Editing a nanobody against MotB

The target is the flagellar motor protein MotB from Paraflavitalea sp. BL16E, possibly a single domain of it: MEVKTKSDSLNMVLTNNLTRSLSREELKEVDVQVLKGVVYISLADNMLYKSGSYEVNERAEQTLSKIAKIIMDYRDYDVLIEGNTDNVPINTANEQMRNIRNNWDLSALRATSVALYLQEHFGVDPKRLTAGGRGEWNPLVANDTELGKQRNRRTQIIITPKLDQFMDLIDKAPEE

The starting binder is a 112-residue nanobody: EVQLVESGGGLVQAGGSLRLSCVASGITFGLDNYAWYRQPPGNERDWVATISPVGLYYADSVKGRFTVSRDNAKNTLYLQMNSLEPEDTATYYCWDIYDWIWGQGTLVTVSS

Backbone model:
């Protein structure tokens, strides 16, 4: 058994607990990865949001509640919610989207809707949440097929060490 | 194990009030993160209100009419429902968010 950092061990426990709490059907719509001590929970937008909207779909309730429980169990972490789109321009004929200028706005509003949902439905501490949009500028794959566009339409819930842990590292920086 | 029992439902005329109770037993860490949900006849469960250490939150449809509270000495959560409308007709459930435990529900019927 090789020695692992405390952060790596906690991230593996977090990932295992989340994966075990999800049903087989939920696991088809949720991807969980650990990369360099950061946990990425990727959710397809068609699962999360009502069609043509930034409003969270009620069917996402169960999945988001399980993520909220993990967030509340692991209180030493911060949570970034990152919205992402494909490269298709906003359809301004949609009533719910008529005040949304572009994919930057859509992705940010979607991330905000998830943050509010976690706070209001499950009581997740808002001091731990950050919501942000990347628009179409963080594609997972090329936008040249409908499948590729579908893969790019995703929201990531990213679990990271808190800023004060970063500041602790700065305080421990070696003297000159 | 945590068990939740709701009560206080019944038939009430539009404009009336009811107070629902949810008695919790077997709790380990107090009444921290709890929610009220409702299921209208033939429909899915809808979120109503949440009580947590970080705040009290309400669905837009009930904001200003419903108030969630708790009495830690009695391990009881309350939902005070005022200015009831026929659209509030539903089975009301309390939910222990952290432990993933639902109550059995209590039926509220609001007549015109």
């Amino acid at each position: 058994m090789e020695v692992k950092t405390k952060s790596d061990s906690l991230n593996m426990v977090l990932t295992n607990n989340l994966t075990r709490s999800l049903s087989r059907e939920e696991l088809k719509e949720v991807d969980v990865q650990v990369l360099k001590g950061v946990v990425y929970i990727s959710l397809a937008d068609n699962m999360l949001y009502k069609s043509g909207s930034y409003e969270v779909n009620e069917r996402a309730e169960q999945t988001l509640s399980k993520i909220a429980k993990i967030i509340m169990d692991y209180r030493d972490y911060d949570v970034l919610i990152e919205g992402n789109t494909d490269n298709v321009p906003i359809n301004t004929a949609n009533e719910q989207m008529r005040n949304i200028r572009n994919n930057w706005d859509l992705s940010a509003l979607r991330a905000t809707s998830v943050a509010l949902y976690l706070q209001e439905h499950f009581g997740v501490d808002p001091k731990r949440l950050t919501a942000g949009g990347r628009g179409e500028w963080n594609p997972l794959v090329a936008n040249d097929t409908e499948l590729g566009k579908q893969r790019n339409r995703r929201t990531q819930i990213i679990i990271t060490p808190k800023l004060d842990q970063f500041m602790d590292l700065i305080d421990k920086a070696p003297e000159e | 194990e945590v068990q939740l029992v709701e009560s206080g439902g019944g038939l009430v005329q539009a404009g009336g009030s009811l107070r629902l109770s949810c008695v919790a037993s077997g709790i380990t860490f107090g009444l921290d993160n709890y929610a009220w949900y409702r299921q209208p006849p033939g429909n899915e469960r809808d979120w109503v209100a949440t009580i947590s250490p970080v705040g009290l939150y309400y669905a837009d449809s009930v904001k200003g009419r419903f108030t969630v509270s708790r009495d830690n000495a009695k391990n009881t959560l309350y939902l005070q429902m005022n200015s009831l409308e026929p659209e509030d007709t539903a089975t009301y459930y309390c939910w222990d968010i952290y432990d993933w435990i639902w109550g059995q529900g209590t039926l509220v019927t609001v007549s015109s």

Numbering is sequential along each chain and follows no antibody scheme. Every structure here, and every gain, loss or neutral effect, is computed rather than measured.

The site on MotB spans a helical stretch from Glu61 to Asp73 and a second patch from Gln119 to Pro126, which includes a loop at Gly123 and Val124. The binder's CDR3 lies against the first stretch and target Phe122, while CDR1 and CDR2 meet the second patch. In the framework, binder Tyr37 hydrogen-bonds to target Glu61, and binder Trp47 rests on target Glu120 and His121. Each mutant is made from, and compared with, the incumbent, the best design so far.

1. With S52A/Y98L, predicted binding is stronger. In CDR3, Tyr98 lay against target Asp73 and hydrogen-bonded to it. Leu98 instead meets target Met72, a suitably nonpolar partner, and makes a backbone hydrogen bond to Lys69. CDR2 residue 52 only grazes target Gly123, as serine or alanine. The leucine may explain the gain, but neither edit is tested alone. Both are carried forward.

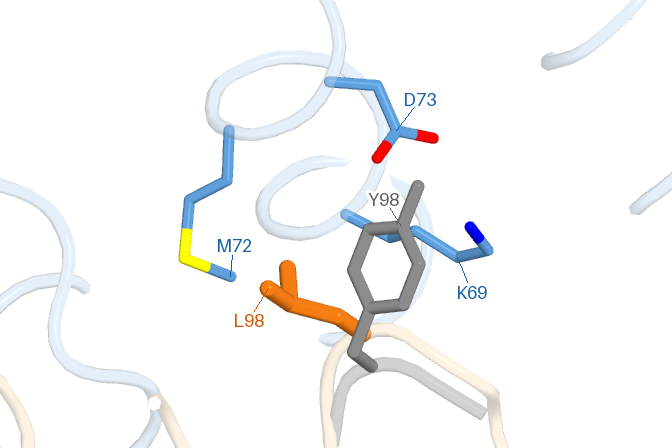
Y98L beside target Lys69, Met72 and Asp73, with the old side chain gray, the new one orange and target residues blue. In every panel, a dashed line is a polar contact in that particular model; the text follows the consensus of the predictions, so the two can differ.

2. W95M has a negative predicted effect. Trp95 in CDR3 rests on target Ser65 and Phe122, whereas methionine keeps no steady contact. A flexible chain, though hydrophobic, seems a poor substitute for the broad indole ring. The incumbent stays.

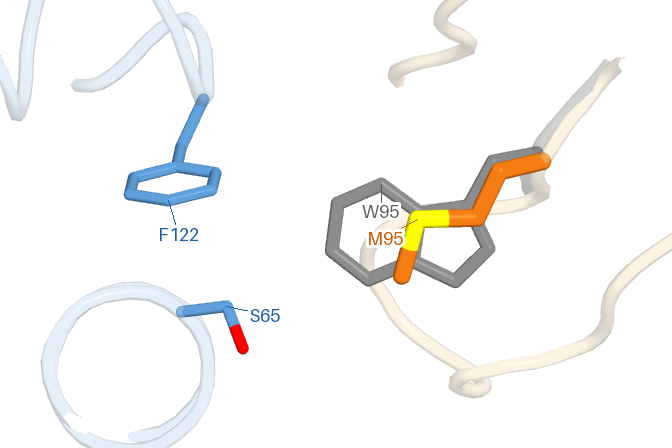
W95M with target Ser65 and Phe122.

3. N33Y/W100I is much less likely to bind, by the model, and is discarded. Asn33 in CDR1 hydrogen-bonds to the target backbone at Phe122 and Gly123; tyrosine gives up those bonds and leans on Met72. In CDR3, Trp100 covers target Ser65, Lys66 and Lys69, but isoleucine reaches only Lys69. The binder also shifts on the target, and either edit could be responsible.

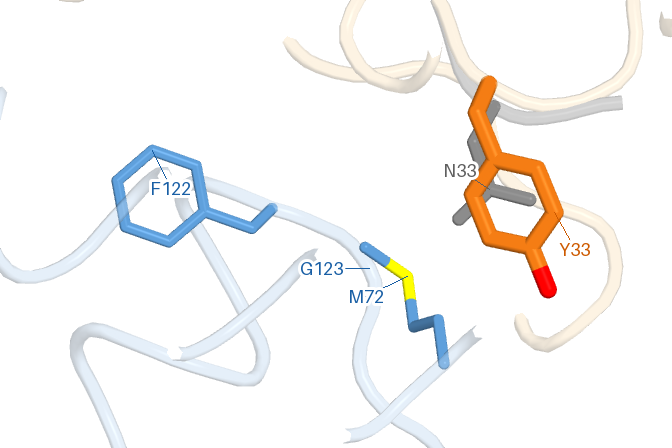
N33Y with target Met72, Phe122 and Gly123.

4. N33Q/A52V is predicted to destabilize the complex severely, and the incumbent stands. The model cannot place this mutant reliably, so its contacts are unknown. Glutamine keeps the amide of binder Asn33 but may overshoot the target backbone, while valine adds bulk near target Gly123.

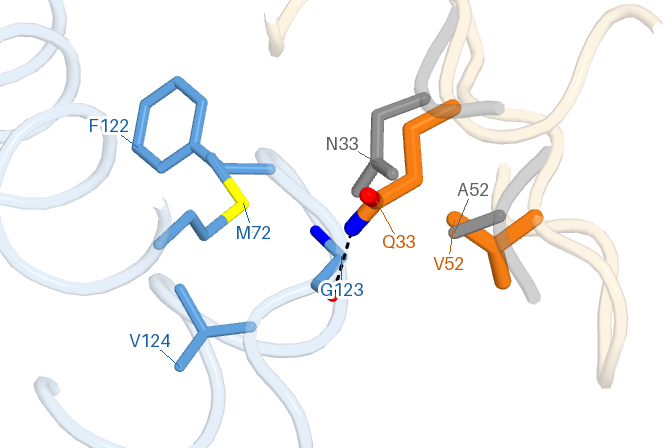
N33Q and A52V with target Met72, Phe122, Gly123 and Val124.

5. W100D leaves predicted binding essentially unchanged. The tryptophan's contacts with target Ser65, Lys66 and Lys69 give way to a salt bridge with Lys69. Charge pairing apparently compensates for the lost surface in this lysine-rich patch. With no clear gain, the incumbent keeps Trp100.

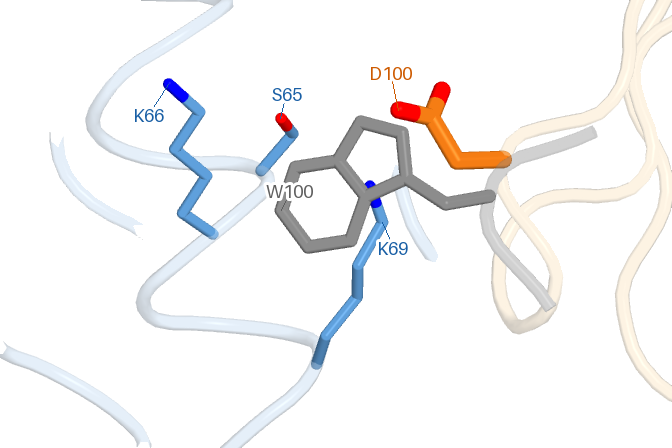
W100D with target Ser65, Lys66 and Lys69.

6. For V54A/D99R, the predicted effect is positive. Val54 in CDR2 touches target Gly123, Asp125 and Pro126, and alanine retains only Pro126. CDR3 residue 99 has no lasting target contact with either charge. The contacts do not explain the gain, which belongs to the pair. This mutant becomes the incumbent.

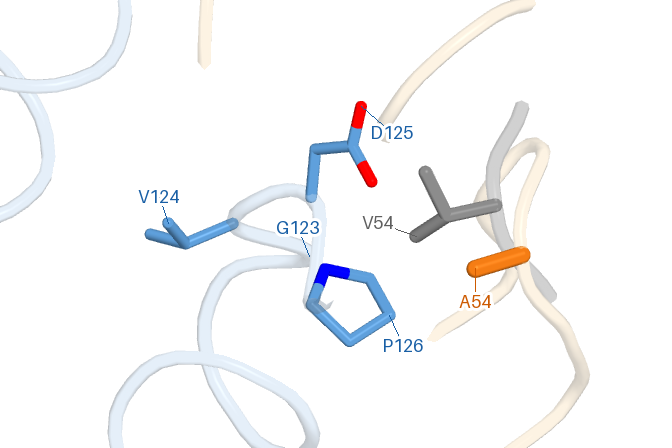
V54A with target Gly123, Val124, Asp125 and Pro126.

7. N33Y alone makes predicted binding far weaker and is rejected. The ring lies against target Met72 and Gly123, but the hydrogen bonds to the target backbone disappear. Elsewhere, binder Thr50 stops packing against target His121, and binder Trp100 leaves target Ser65. A small polar side chain evidently serves better here than a bulky ring, and this edit could by itself account for mutant 3.

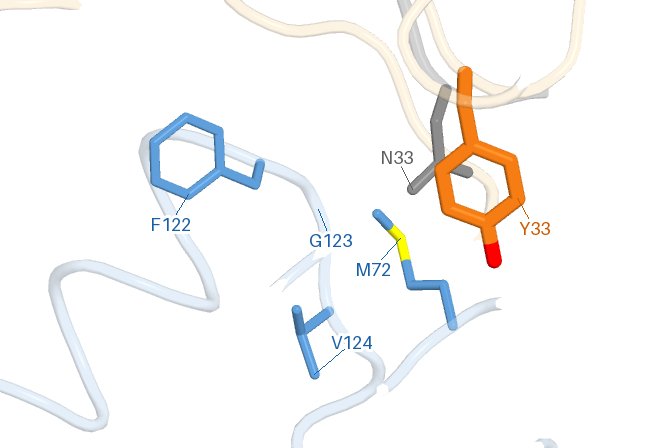
N33Y with target Met72, Phe122, Gly123 and Val124.

8. By the model, A54G/W95D is far less likely to bind, so neither edit is kept. No dependable arrangement of the complex emerges. Glycine removes the methyl group that met target Pro126, and aspartate puts a charge where the indole met target Phe122. Mutant 2 makes the loss of Trp95 a plausible cause, though glycine may also loosen CDR2.

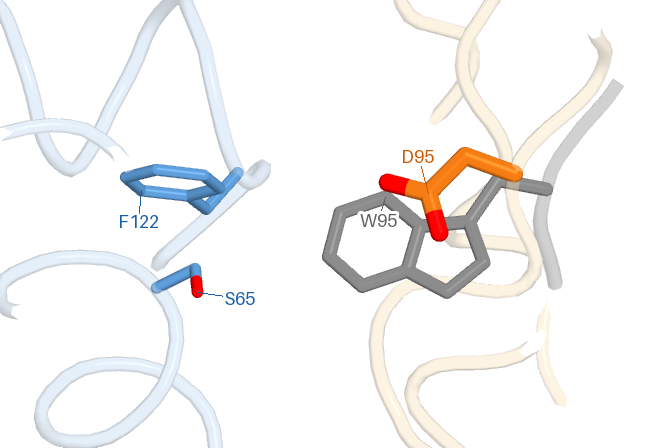
W95D with target Ser65 and Phe122.

9. A35V/A52H has a strongly negative predicted effect and is set aside. In the incumbent, Ala35 of CDR1 just brushes target His121, and Ala52 sits against target Gly123. Both replacements are larger, so crowding is possible, but the mutant's position is too uncertain to show it.

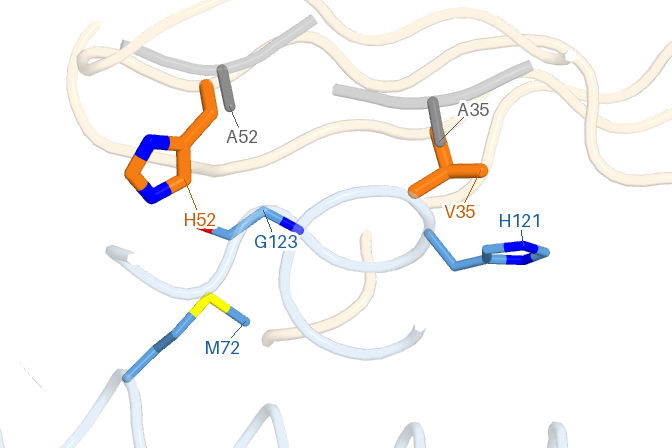
A52H and A35V with target Met72, His121 and Gly123.

10. Predicted binding is much weaker with N33L/Y57R, which is also dropped. Leucine cannot make the side-chain hydrogen bonds of binder Asn33. Arginine replaces CDR2 Tyr57, which hydrogen-bonds to target Gln119 and lies across Gln119 and Glu120. Arginine might be expected to pair with that glutamate, but the model settles on no convincing complex.

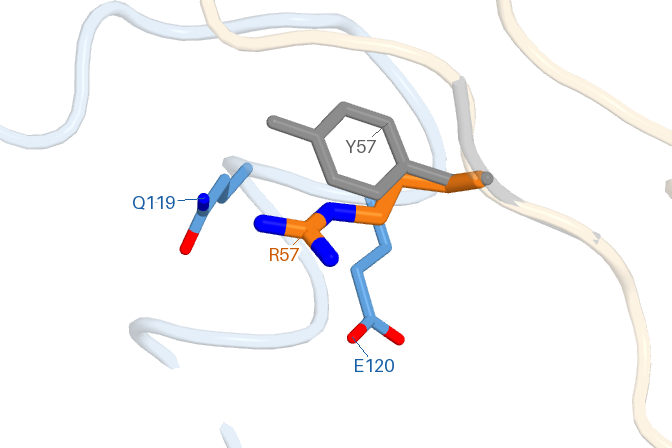
Y57R, laid onto the earlier design's pose, with target Gln119 and Glu120.

11. A35Q is predicted to stabilize the complex and gives a new incumbent. Alanine skimmed target His121, and glutamine also reaches Phe122 and Gly123, still only lightly. In CDR3, Trp95 gains contact with target Ser65 and Ile97 with target Met72, while binder Thr50 stops packing against target His121. The benefit may therefore be indirect, through better seating of CDR3. Extra size at position 35 is not in itself an obstacle.

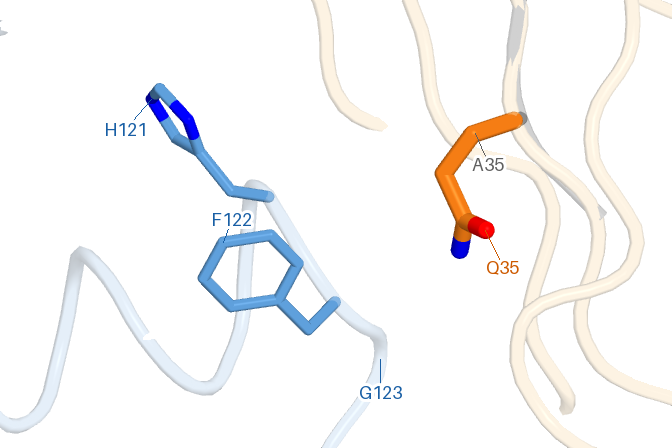
A35Q with target His121, Phe122 and Gly123.

12. With N33V/W100Y, the predicted effect is sharply negative, and the incumbent remains. The model offers no trustworthy placement. Valine lacks the amide that tied binder Asn33 to the target backbone, while tyrosine offers a smaller ring to target Ser65, Lys66 and Lys69. Since binder position 100 tolerates even aspartate, N33V is the likelier cause, though it is not isolated.

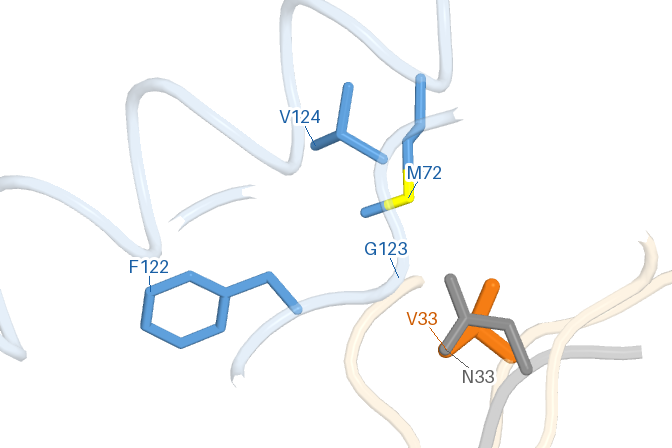
N33V with target Met72, Phe122, Gly123 and Val124.

13. I97S/L98I is predicted to destabilize the complex greatly and is not retained. In the incumbent's CDR3, Ile97 contacts target Met72 and Phe122, and Leu98 also contacts Met72. Serine removes nonpolar surface, and isoleucine branches close to a backbone that hydrogen-bonds to target Lys69. Either could matter, and no reliable structure is available to decide.

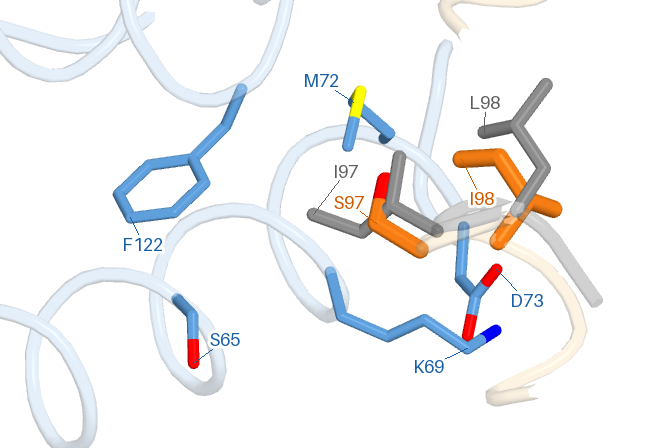
I97S and L98I, laid onto the earlier design's pose, with target Ser65, Lys69, Met72, Asp73 and Phe122.

14. Q35A/L98Y restores two starting residues, and predicted binding is weaker. Binder Tyr98 keeps the backbone bond to target Lys69 and touches both Met72 and Asp73. Binder Ala35 has no steady contact, Trp95 loses target Ser65, and Thr50 again packs against target His121. This largely undoes the changes of mutant 11, so losing glutamine may suffice to explain the decline. The incumbent keeps Gln35 and Leu98.

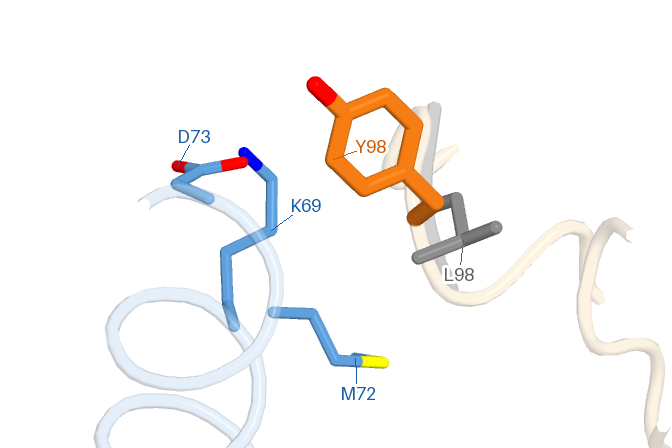
L98Y with target Lys69, Met72 and Asp73.

15. Y57R/I97V is much less likely to bind, by the model, and the incumbent holds. The binder loses the ring that lay on target Gln119 and Glu120, along with a methyl group from the side chain facing target Met72 and Phe122. Its placement is again unresolved. Both mutants containing Y57R fare badly, but each carries a second edit, so the case against arginine is only suggestive.

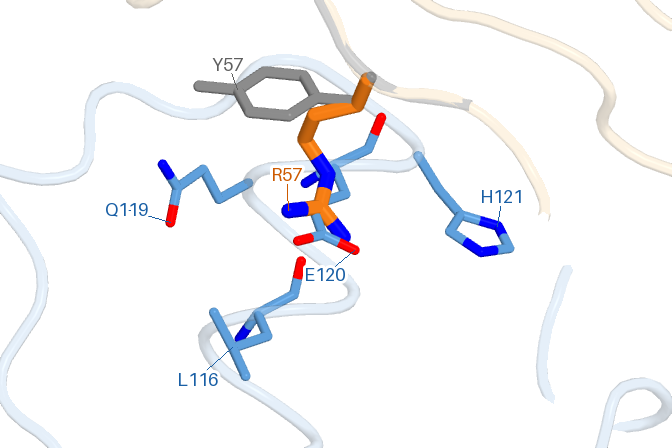
Y57R, laid onto the earlier design's pose, with target Leu116, Gln119, Glu120 and His121.

The best design overall is mutant 11, which carries A35Q/S52A/V54A/Y98L/D99R. Its predicted binding is far stronger than that of the start, and the model is confident of its interface.

The final sequence is: EVQLVESGGGLVQAGGSLRLSCVASGITFGLDNYQWYRQPPGNERDWVATIAPAGLYYADSVKGRFTVSRDNAKNTLYLQMNSLEPEDTATYYCWDILRWIWGQGTLVTVSS

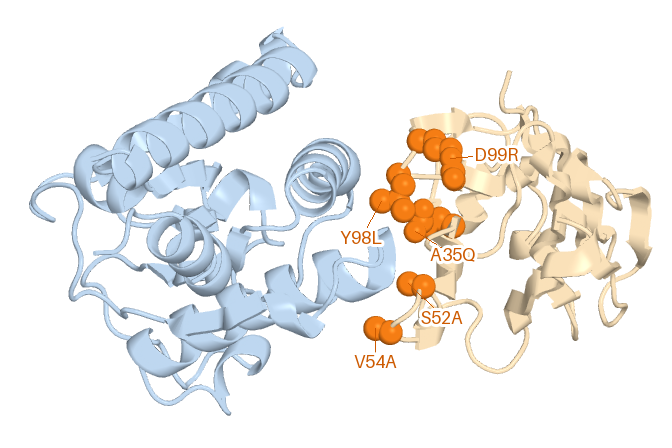
The final complex, with the target pale blue, the binder pale orange and side chains that differ from the start as orange spheres.

Against this target, the predictions favor a short amide at binder position 33, where asparagine hydrogen-bonds to the target backbone at Phe122 and Gly123. They also favor the broad ring of binder Trp95 against target Ser65 and Phe122, and glutamine over alanine at binder position 35. Single edits support these three choices. Binder position 100 is more permissive, accepting either tryptophan across the target's lysines or aspartate paired with Lys69.

Paired edits suggest, less firmly, keeping the binder's nonpolar Ile97 and Leu98 by target Met72, aromatic Tyr57 by target Gln119, and alanines at 52 and 54 beside the target loop. Binder Arg99 accompanies a predicted gain without any steady contact. Binder Tyr37, Trp47 and Thr50 also contribute to the interface, but are never varied.

The changes to avoid most are replacing binder Asn33 or Trp95, since every mutant that does so has weaker predicted binding. Bulk at binder position 52, arginine at 57 and a smaller side chain at 97 also look unfavorable, though none is tested alone.